# Editing a minibinder against a Streptomyces DUF1579 protein

The target is a DUF1579 domain-containing protein from Streptomyces phaeofaciens, possibly just one domain of it: MSSPHDFDFLHGDVWHIANRRRTDFLDPDGTWEAFPATARCLPLFDGAANLDEIDMPHLGAKGLTLRLFDPALRTWSLHWSSSTTGTLFPPVVGRFEDGHGTFHGEDTHDGKDVRVRFVWSGISPAAAHWEQAFSVDGGQTWVTNWTMALSRPASGTRTG

The starting design is a 74-residue minibinder: SRRRRYEFRSRLRRELKPGLSEAEIRALLRRAFRKYGMSERLRRRYLAIVEAAGGDADLARRALLFDMNQRSRD

Backbone model:
Amino acid sequence: MSSPHDFDFLHGDVWHIANRRRTDFLDPDGTWEAFPATARCLPLFDGAANLDEIDMPHLGAKGLTLRLFDPALRTWSLHWSSSTTGTLFPPVVGRFEDGHGTFHGEDTHDGKDVRVRFVWSGISPAAAHWEQAFSVDGGQTWVTNWTMALSRPASGTRTG
Amino acid sequence: SRRRRYEFRSRLRRELKPGLSEAEIRALLRRAFRKYGMSERLRRRYLAIVEAAGGDADLARRALLFDMNQRSRD
């Protein structure tokens, strides 16, 4: 059951992120680009919200994600902006189940209506995985077009 | 103008190759904006991206391609 603590794993020390991102988001046979990034997540609302900034120097850009927990619906809404646009994109909404977060939204891309899916998985204090996929056919088929492998040292761990 | 935005971005994705100079990037943008009639707001955004790269043409190219391939703003 989703809770305001679902994203607590993101808080704390900097994440190192290995990105893979398609050069064309809608081409399932298209090329991938790989680049590093870093991010740090700030808890807000006693954990019921958070804000992170991802720094992507390879792209000359930063990204911003605001995550908000709705206590009545027990869902999260995830809001993205990039430093190149200065606008918030339509959010994706979803929840966690068994350590797996699935979020959906709607947008347009290159003049087409698309459904957007985020998946968070592999979650621990030192590792996590995020992926984005688009569908142009109402969710029947999906093109995964951006993945992030998050890692950091297991900080705060002490022997004895 | 949906079709025009798609064609504009597709053309730029093909033409923004590694190794272009900043002047060549600006020339590509100018031709594409002229041909497809893109908005003044989009033109200013793309030129601001090039300016923010501070003379590093390959960074400008990567930043432009990143912006083109985000979720659409219209």

The target site combines strands, loops and a short helical stretch from Pro57 to Leu59. The strands supply residues such as Arg21, Met56, Trp80, Ser82 and Asp107 through His109, while the loops add Thr23 to Phe25, Thr84, Phe89, Asp110 and Gly111.

Every structure and outcome here is computed, with no laboratory measurement behind it. Each design applies a few edits to the best binder so far, the incumbent, and is compared with it.

## Design 1: R9Y, R45L, A63D

R9Y in helix 1, R45L in helix 3 and A63D in helix 4 together weaken predicted binding. They remove two positive charges and add a negative one. Neither the starting binder nor this variant settles reliably on the target, so contacts cannot explain the difference. The start remains the incumbent.

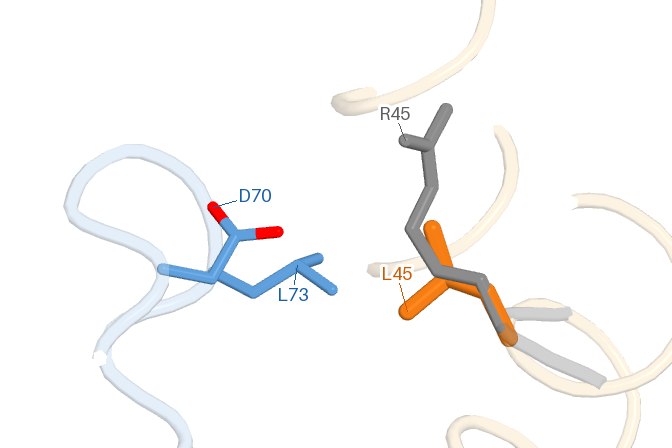
R45L near target Asp70 and Leu73, with the old binder overlaid on the new pose; old side chains are gray, new ones orange and target residues blue. Throughout, dashed lines are the polar contacts of just the one model drawn; only those that persist from model to model count as bonds in the text.

## Design 2: R62Q, R71K, R73G

With R62Q in helix 4 and R71K and R73G in the loop that forms the binder's tail, predicted binding is reduced. Three arginines go, and only the lysine preserves a charge. The placement stays uncertain, and the edits are dropped.

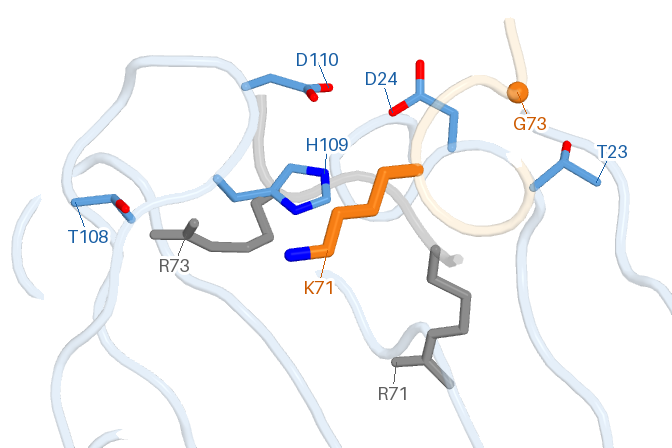
R71K and R73G, overlaid on the new pose, with target Thr23, Asp24 and Thr108 to Asp110.

## Design 3: N69P, Q70F

The neighboring tail edits N69P and Q70F are expected to hurt. Proline restricts the backbone and phenylalanine adds a bulky ring, both replacing amides that can hydrogen-bond. No trustworthy interface shows whether that matters, and the incumbent stays.

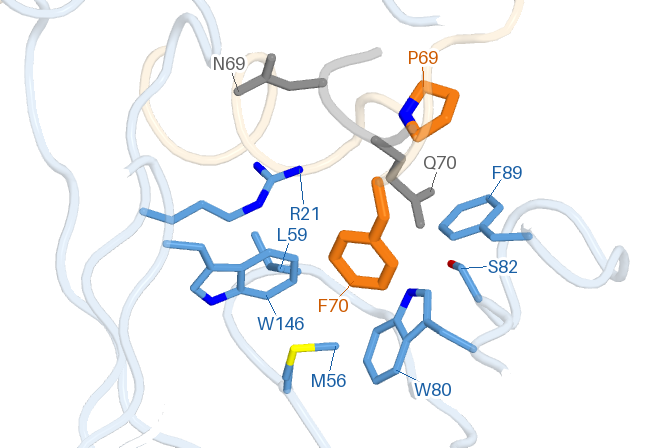
N69P and Q70F with target Arg21, Met56, Trp80 and Phe89.

## Design 4: R2L, R13D, F66H

The modelled interaction gets weaker with R2L and R13D in helix 1 and F66H in helix 4. The first helix loses positive charge and position 66 becomes more polar. With the docking still unresolved, none can be singled out, and none is kept.

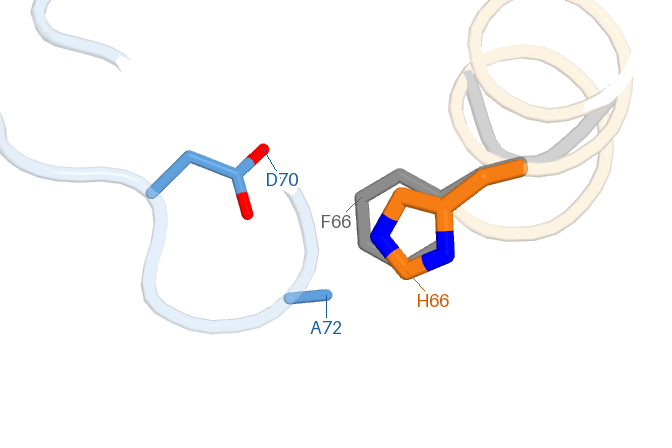
F66H, overlaid on the new pose, near target Asp70 and Ala72.

## Design 5: L59E, R71P, S72F

Combining L59E in helix 4 with R71P and S72F in the tail is predicted to be harmful. A hydrophobic side chain turns acidic, and the tail gives up two polar ones. There are no dependable contacts to interpret, so we return to the start.

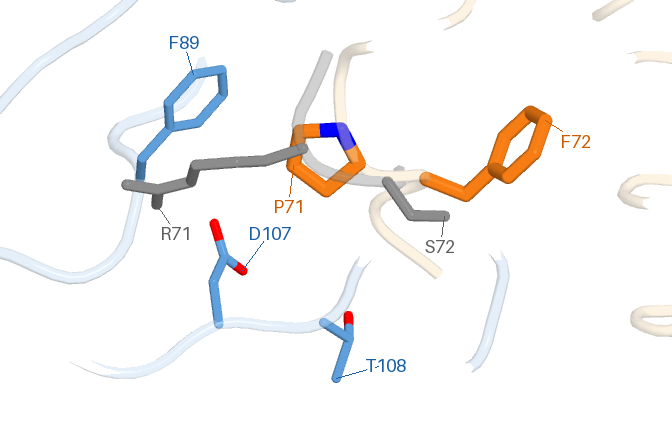
R71P and S72F, overlaid on the new pose, with target Phe89, Asp107 and Thr108.

## Design 6: R13Y, F66Y

R13Y and F66Y put tyrosines in helices 1 and 4, and predicted binding is weaker. One swaps a charge for a ring, while the other only adds a hydroxyl. Their effects cannot be separated, the pose remains doubtful, and the pair is discarded.

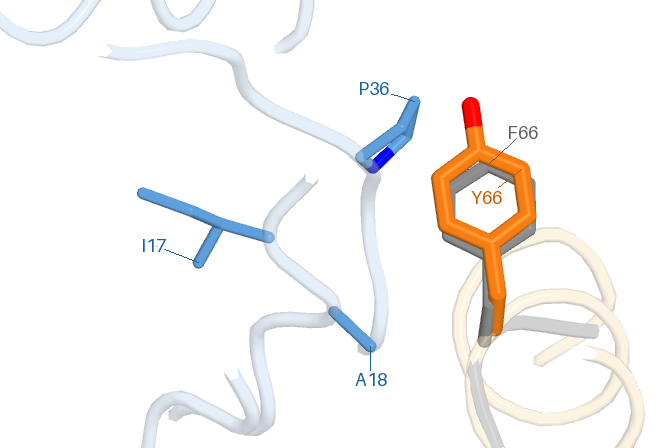
F66Y, overlaid on the new pose, near target Ile17, Ala18 and Pro36.

## Design 7: R13Y, F66A, D67N

R13Y returns with F66A and D67N in helix 4, a set that lowers predicted binding. Position 66 loses its ring and position 67 its charge. Every design lacking the binder's Arg13 has fallen behind, though always with position 66 changed too and no reliable pose. The incumbent holds.

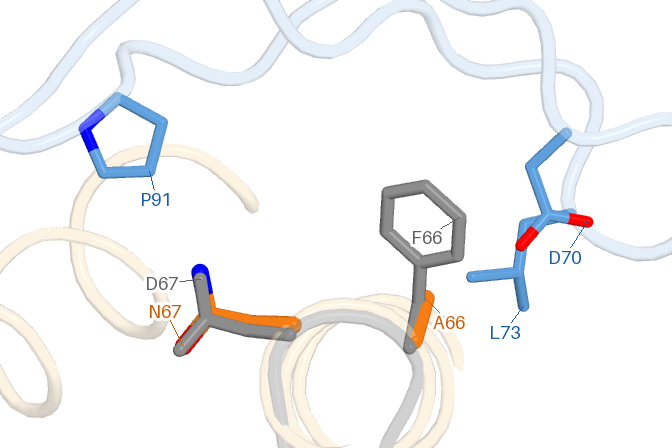
F66A and D67N, overlaid on the new pose, with target Asp70, Leu73 and Pro91.

## Design 8: R2K, Y6K, D74R

R2K and Y6K in helix 1, plus D74R at the tail's tip, are expected to hurt. They make an arginine-rich binder still more positive without giving it a definite position on the target. All three are left behind.

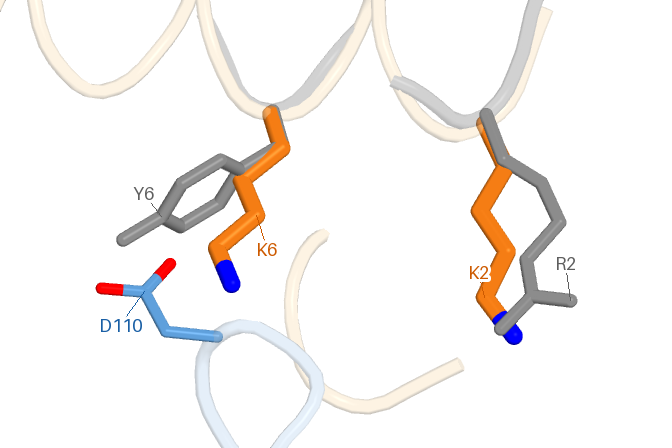
R2K and Y6K, overlaid on the new pose, near target Asp110.

## Design 9: F66L, R71S

Predicted binding falls with F66L in helix 4 and R71S in the tail. Leucine stays hydrophobic but lacks the flat ring, and serine has neither arginine's reach nor its charge. The model is too uncertain to say which counts, and the start stands.

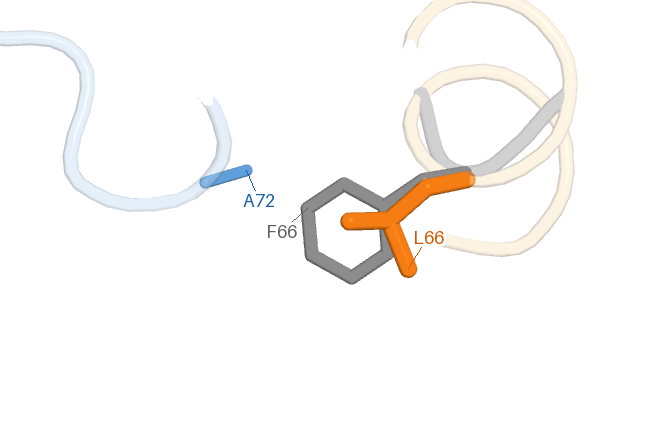
F66L, overlaid on the new pose, near target Ala72.

## Design 10: R45V, R71Y

R45V in helix 3 and R71Y in the tail weaken the modelled interaction. Both remove a positive charge, and valine is generally less at home in a helix than arginine. Again no credible interface emerges, and neither edit survives.

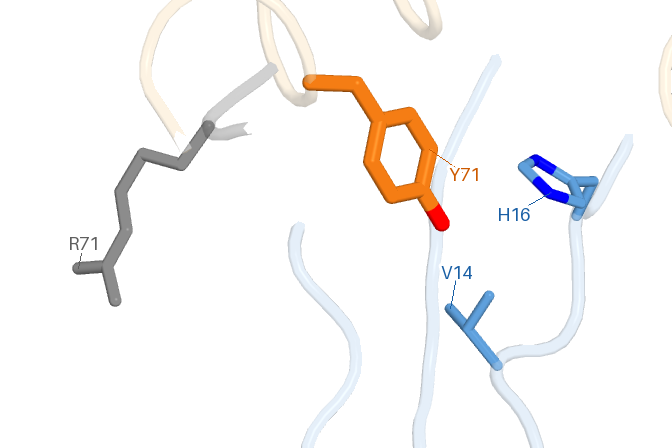
R71Y, overlaid on the new pose, near target Val14 and His16.

## Design 11: D67L, N69Y

D67L and N69Y, where helix 4 meets the tail, are predicted to be harmful. Small polar side chains become larger, greasier ones, but the binder finds no clear seat that would explain the result. The incumbent is unchanged.

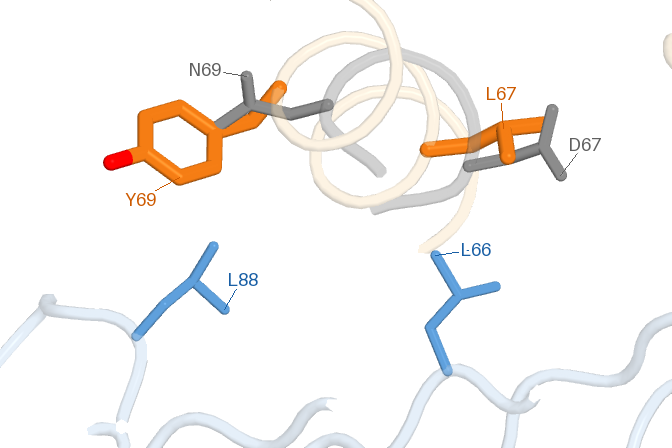
D67L and N69Y, overlaid on the new pose, with target Leu66 and Leu88.

## Design 12: R9F, L59A, A63V

With R9F in helix 1 and L59A and A63V in helix 4, predicted binding is essentially unchanged. Helix 1 gains a ring while hydrophobic bulk shifts by one turn along helix 4. The edits may be harmless or may cancel out. The pose is still unsettled, and the start is retained.

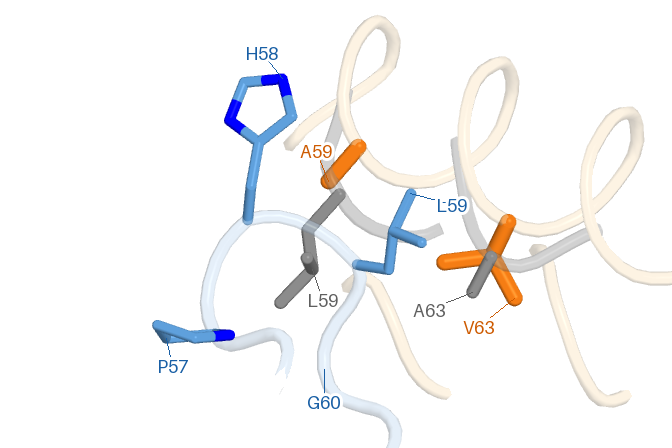
L59A and A63V beside target Pro57, His58, Leu59 and Gly60.

## Design 13: R62K, F66L, R71E

R62K and F66L in helix 4, joined by R71E in the tail, reduce predicted binding and are dropped. Position 71 now has its charge reversed. Each replacement of the binder's Arg71 has come in a weaker-ranked design, although companion edits and uncertain poses prevent blaming it alone.

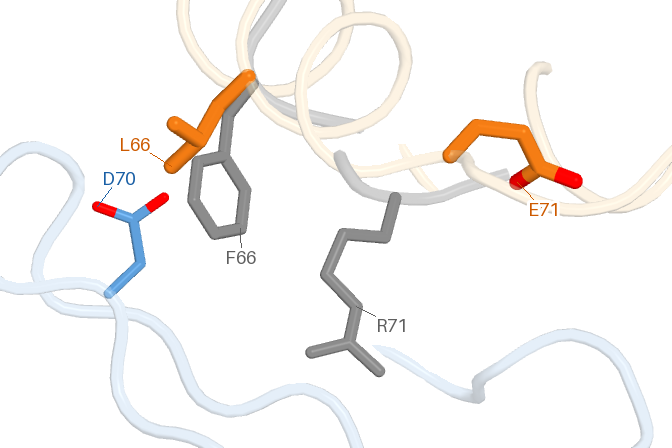
F66L and R71E, overlaid on the new pose, near target Asp70.

## Design 14: R5A, R9F, A52R

R5A and R9F in helix 1, with A52R in helix 3, improve predicted binding. For the first time, the binder has a well-defined position. Its Phe9 rests against target Asp110, and Ala5 grazes target Asp110 and Gly111. The new Arg52 lightly brushes target Gly60, Ser83 and Thr84.

Trading two long, flexible arginines for a small side chain and a ring may let helix 1 lie against the target's loop. Still, these modest contacts explain little, and R9F brought no net gain in Design 12, so the credit belongs to the set. This becomes the incumbent.

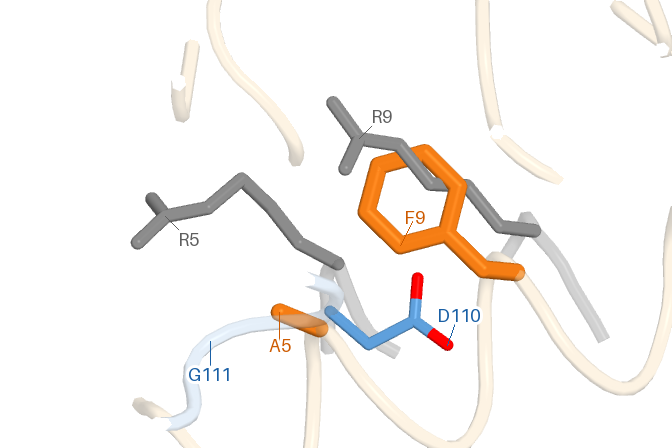
R5A and R9F beside target Asp110 and Gly111.

## Design 15: L59I, R62L, Q70K

After L59I and R62L in helix 4 and Q70K in the tail, predicted binding is much weaker. In the incumbent, binder Leu59 lies against the target's own Leu59, and binder Arg62 leans on target His58 and hydrogen-bonds to its backbone. Binder Gln70 hydrogen-bonds to target Ser82 and Thr84, touches Phe89, and uses its backbone to bond with His109.

The variant loses that defined pose. A leucine side chain cannot make arginine's hydrogen bond, isoleucine branches closer to the backbone, and lysine brings a charge next to an aromatic surface. Any of these could contribute. Design 14 stays.

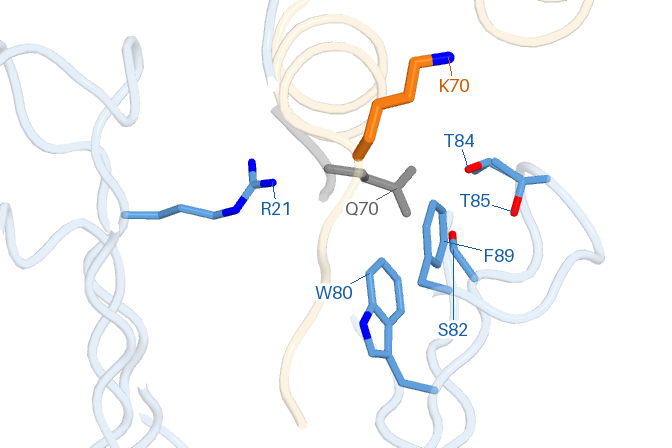
Q70K with target Arg21, Trp80, Ser82, Thr84 and Phe89.

## Design 16: R2D, D67S, R73N

R2D in helix 1, D67S in helix 4 and R73N in the tail make the modelled interaction much stronger. Binder Arg73 only skimmed target Asp107 and Thr108. Asn73 instead sits against target His109 and hydrogen-bonds to both the side chain and backbone of Asp110. Next door, binder Ser72 gains a hydrogen bond to target Asp107.

Other contacts are given up. Binder Arg2 formed a salt bridge with target Asp113 and a hydrogen bond to the Gly111 backbone, whereas Asp2 simply rests on Gly111. Binder Asp67 packed against and hydrogen-bonded to target Thr84, which Ser67 hardly reaches. Binder Tyr6 leaves target Lys112, and binder Gln70 loses its bonds to target Ser82 and Thr84.

A better-anchored tail plausibly outweighs those losses, though no edit is tested alone. All three carry forward into the new incumbent.

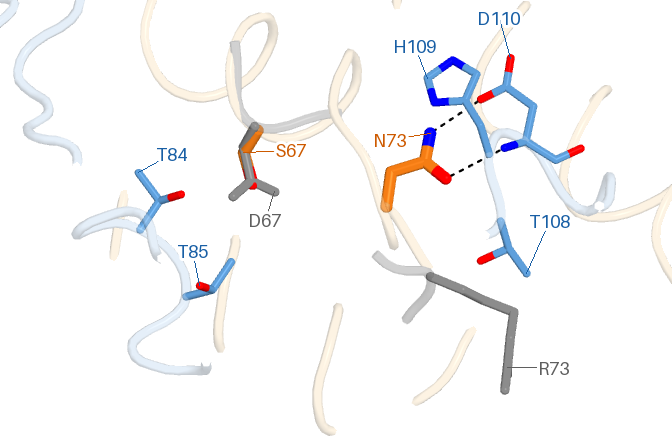
D67S and R73N with target Thr84, Thr85, Thr108, His109 and Asp110.

## Design 17: F66Y, Q70L

F66Y in helix 4 and Q70L in the tail are predicted to be helpful. Binder Phe66 nestled among target Arg21, Met56, Leu59, Ala61 and Trp146. Tyr66 keeps these neighbors except Trp146, adds packing against Ser82 and Thr84, and hydrogen-bonds to Ser82. Its backbone also bonds to target Arg21. Binder Leu70 packs against target Trp80, where Gln70 touched Phe89, and preserves the backbone hydrogen bond to His109.

Tyrosine seems suited to a hydrophobic patch with a polar rim, and leucine to the tryptophan nearby. Yet F66Y was also in the weaker-ranked Design 6, alongside R13Y in a binder without a settled pose, so any benefit may depend on context. The pair joins the incumbent.

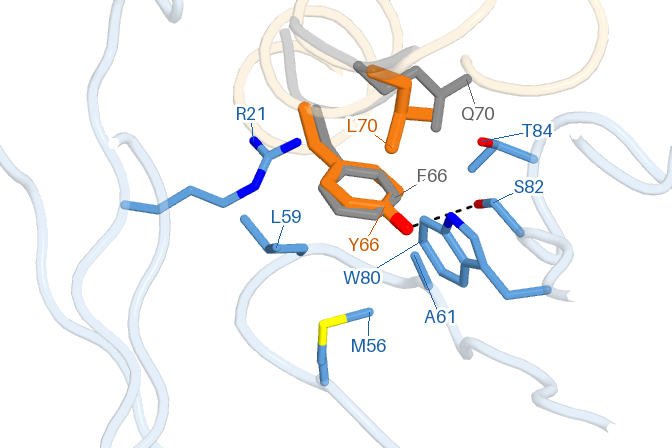
F66Y and Q70L among target Arg21, Met56, Leu59, Trp80, Ser82 and Thr84.

## Design 18: S10R, E51D, M68V

Predicted binding drops sharply with S10R in helix 1, E51D in helix 3 and M68V in helix 4. Binder Ser10 and Glu51 had no consistent contact with the target, and Met68 only grazed target His109 and Asp110, yet the variant no longer docks convincingly.

Lost contacts hardly explain this. Aspartate and valine both favor helices less than the residues they replace, so the binder's own shape may be disturbed. The edits are rejected.

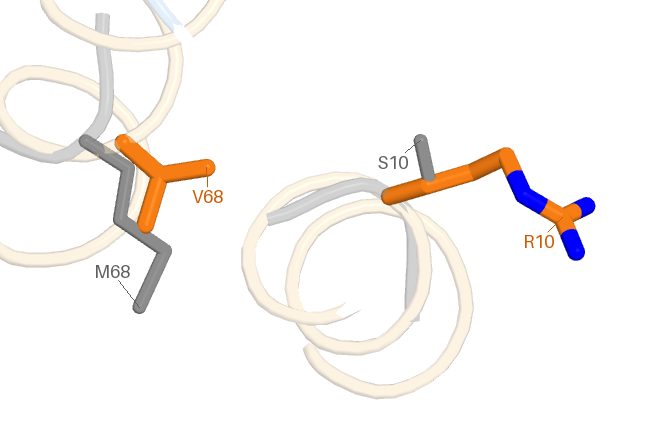
S10R and M68V, overlaid on the earlier design's pose, with no target residue near enough to draw.

## The resulting binder

Design 17 is the best overall, with a confidently modelled interface and much stronger predicted binding than the start. It carries R2D, R5A, R9F, A52R, F66Y, D67S, Q70L and R73N.

Its sequence is: SDRRAYEFFSRLRRELKPGLSEAEIRALLRRAFRKYGMSERLRRRYLAIVERAGGDADLARRALLYSMNLRSND

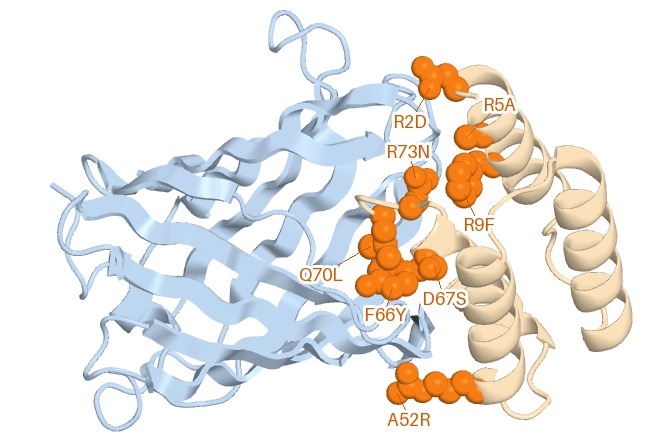
The whole final complex, with the target pale blue, the binder pale orange and side chains that differ from the start as orange spheres.

## What this target wants

The predictions favor an interface carried by helix 4 and the tail. At binder position 66, they favor an aromatic ring against target Met56, Leu59 and Ala61, with tyrosine also bonding to Ser82. Position 70 suits a leucine against target Trp80. Binder Leu59 and Arg62 hold the target's short helix, and Ser67 hydrogen-bonds to target Thr84 in the final model.

The rest of the tail is best kept polar. Binder Asn69 hydrogen-bonds to the backbone of target Arg22, Thr23 and Phe25. Binder Arg71 forms a salt bridge with target Asp107 and packs against Val116 and Phe134. Small hydrogen-bonding side chains, Ser72 and Asn73, engage target Asp107 and Asp110.

The other helices provide support. Binder Phe9 packs on target Asp110 while Arg13 pairs with its charge, and binder Arg45 and Ile49 lie against target Thr84.

Because edits always came in groups, the cautions are tentative. The predictions argue against replacing binder Arg13, Arg45, Arg62, Asn69 or Arg71, shrinking the ring at 66, or putting proline in the tail. They also favor care with helix positions that make little contact with the target, since changes there can still cost the modelled pose.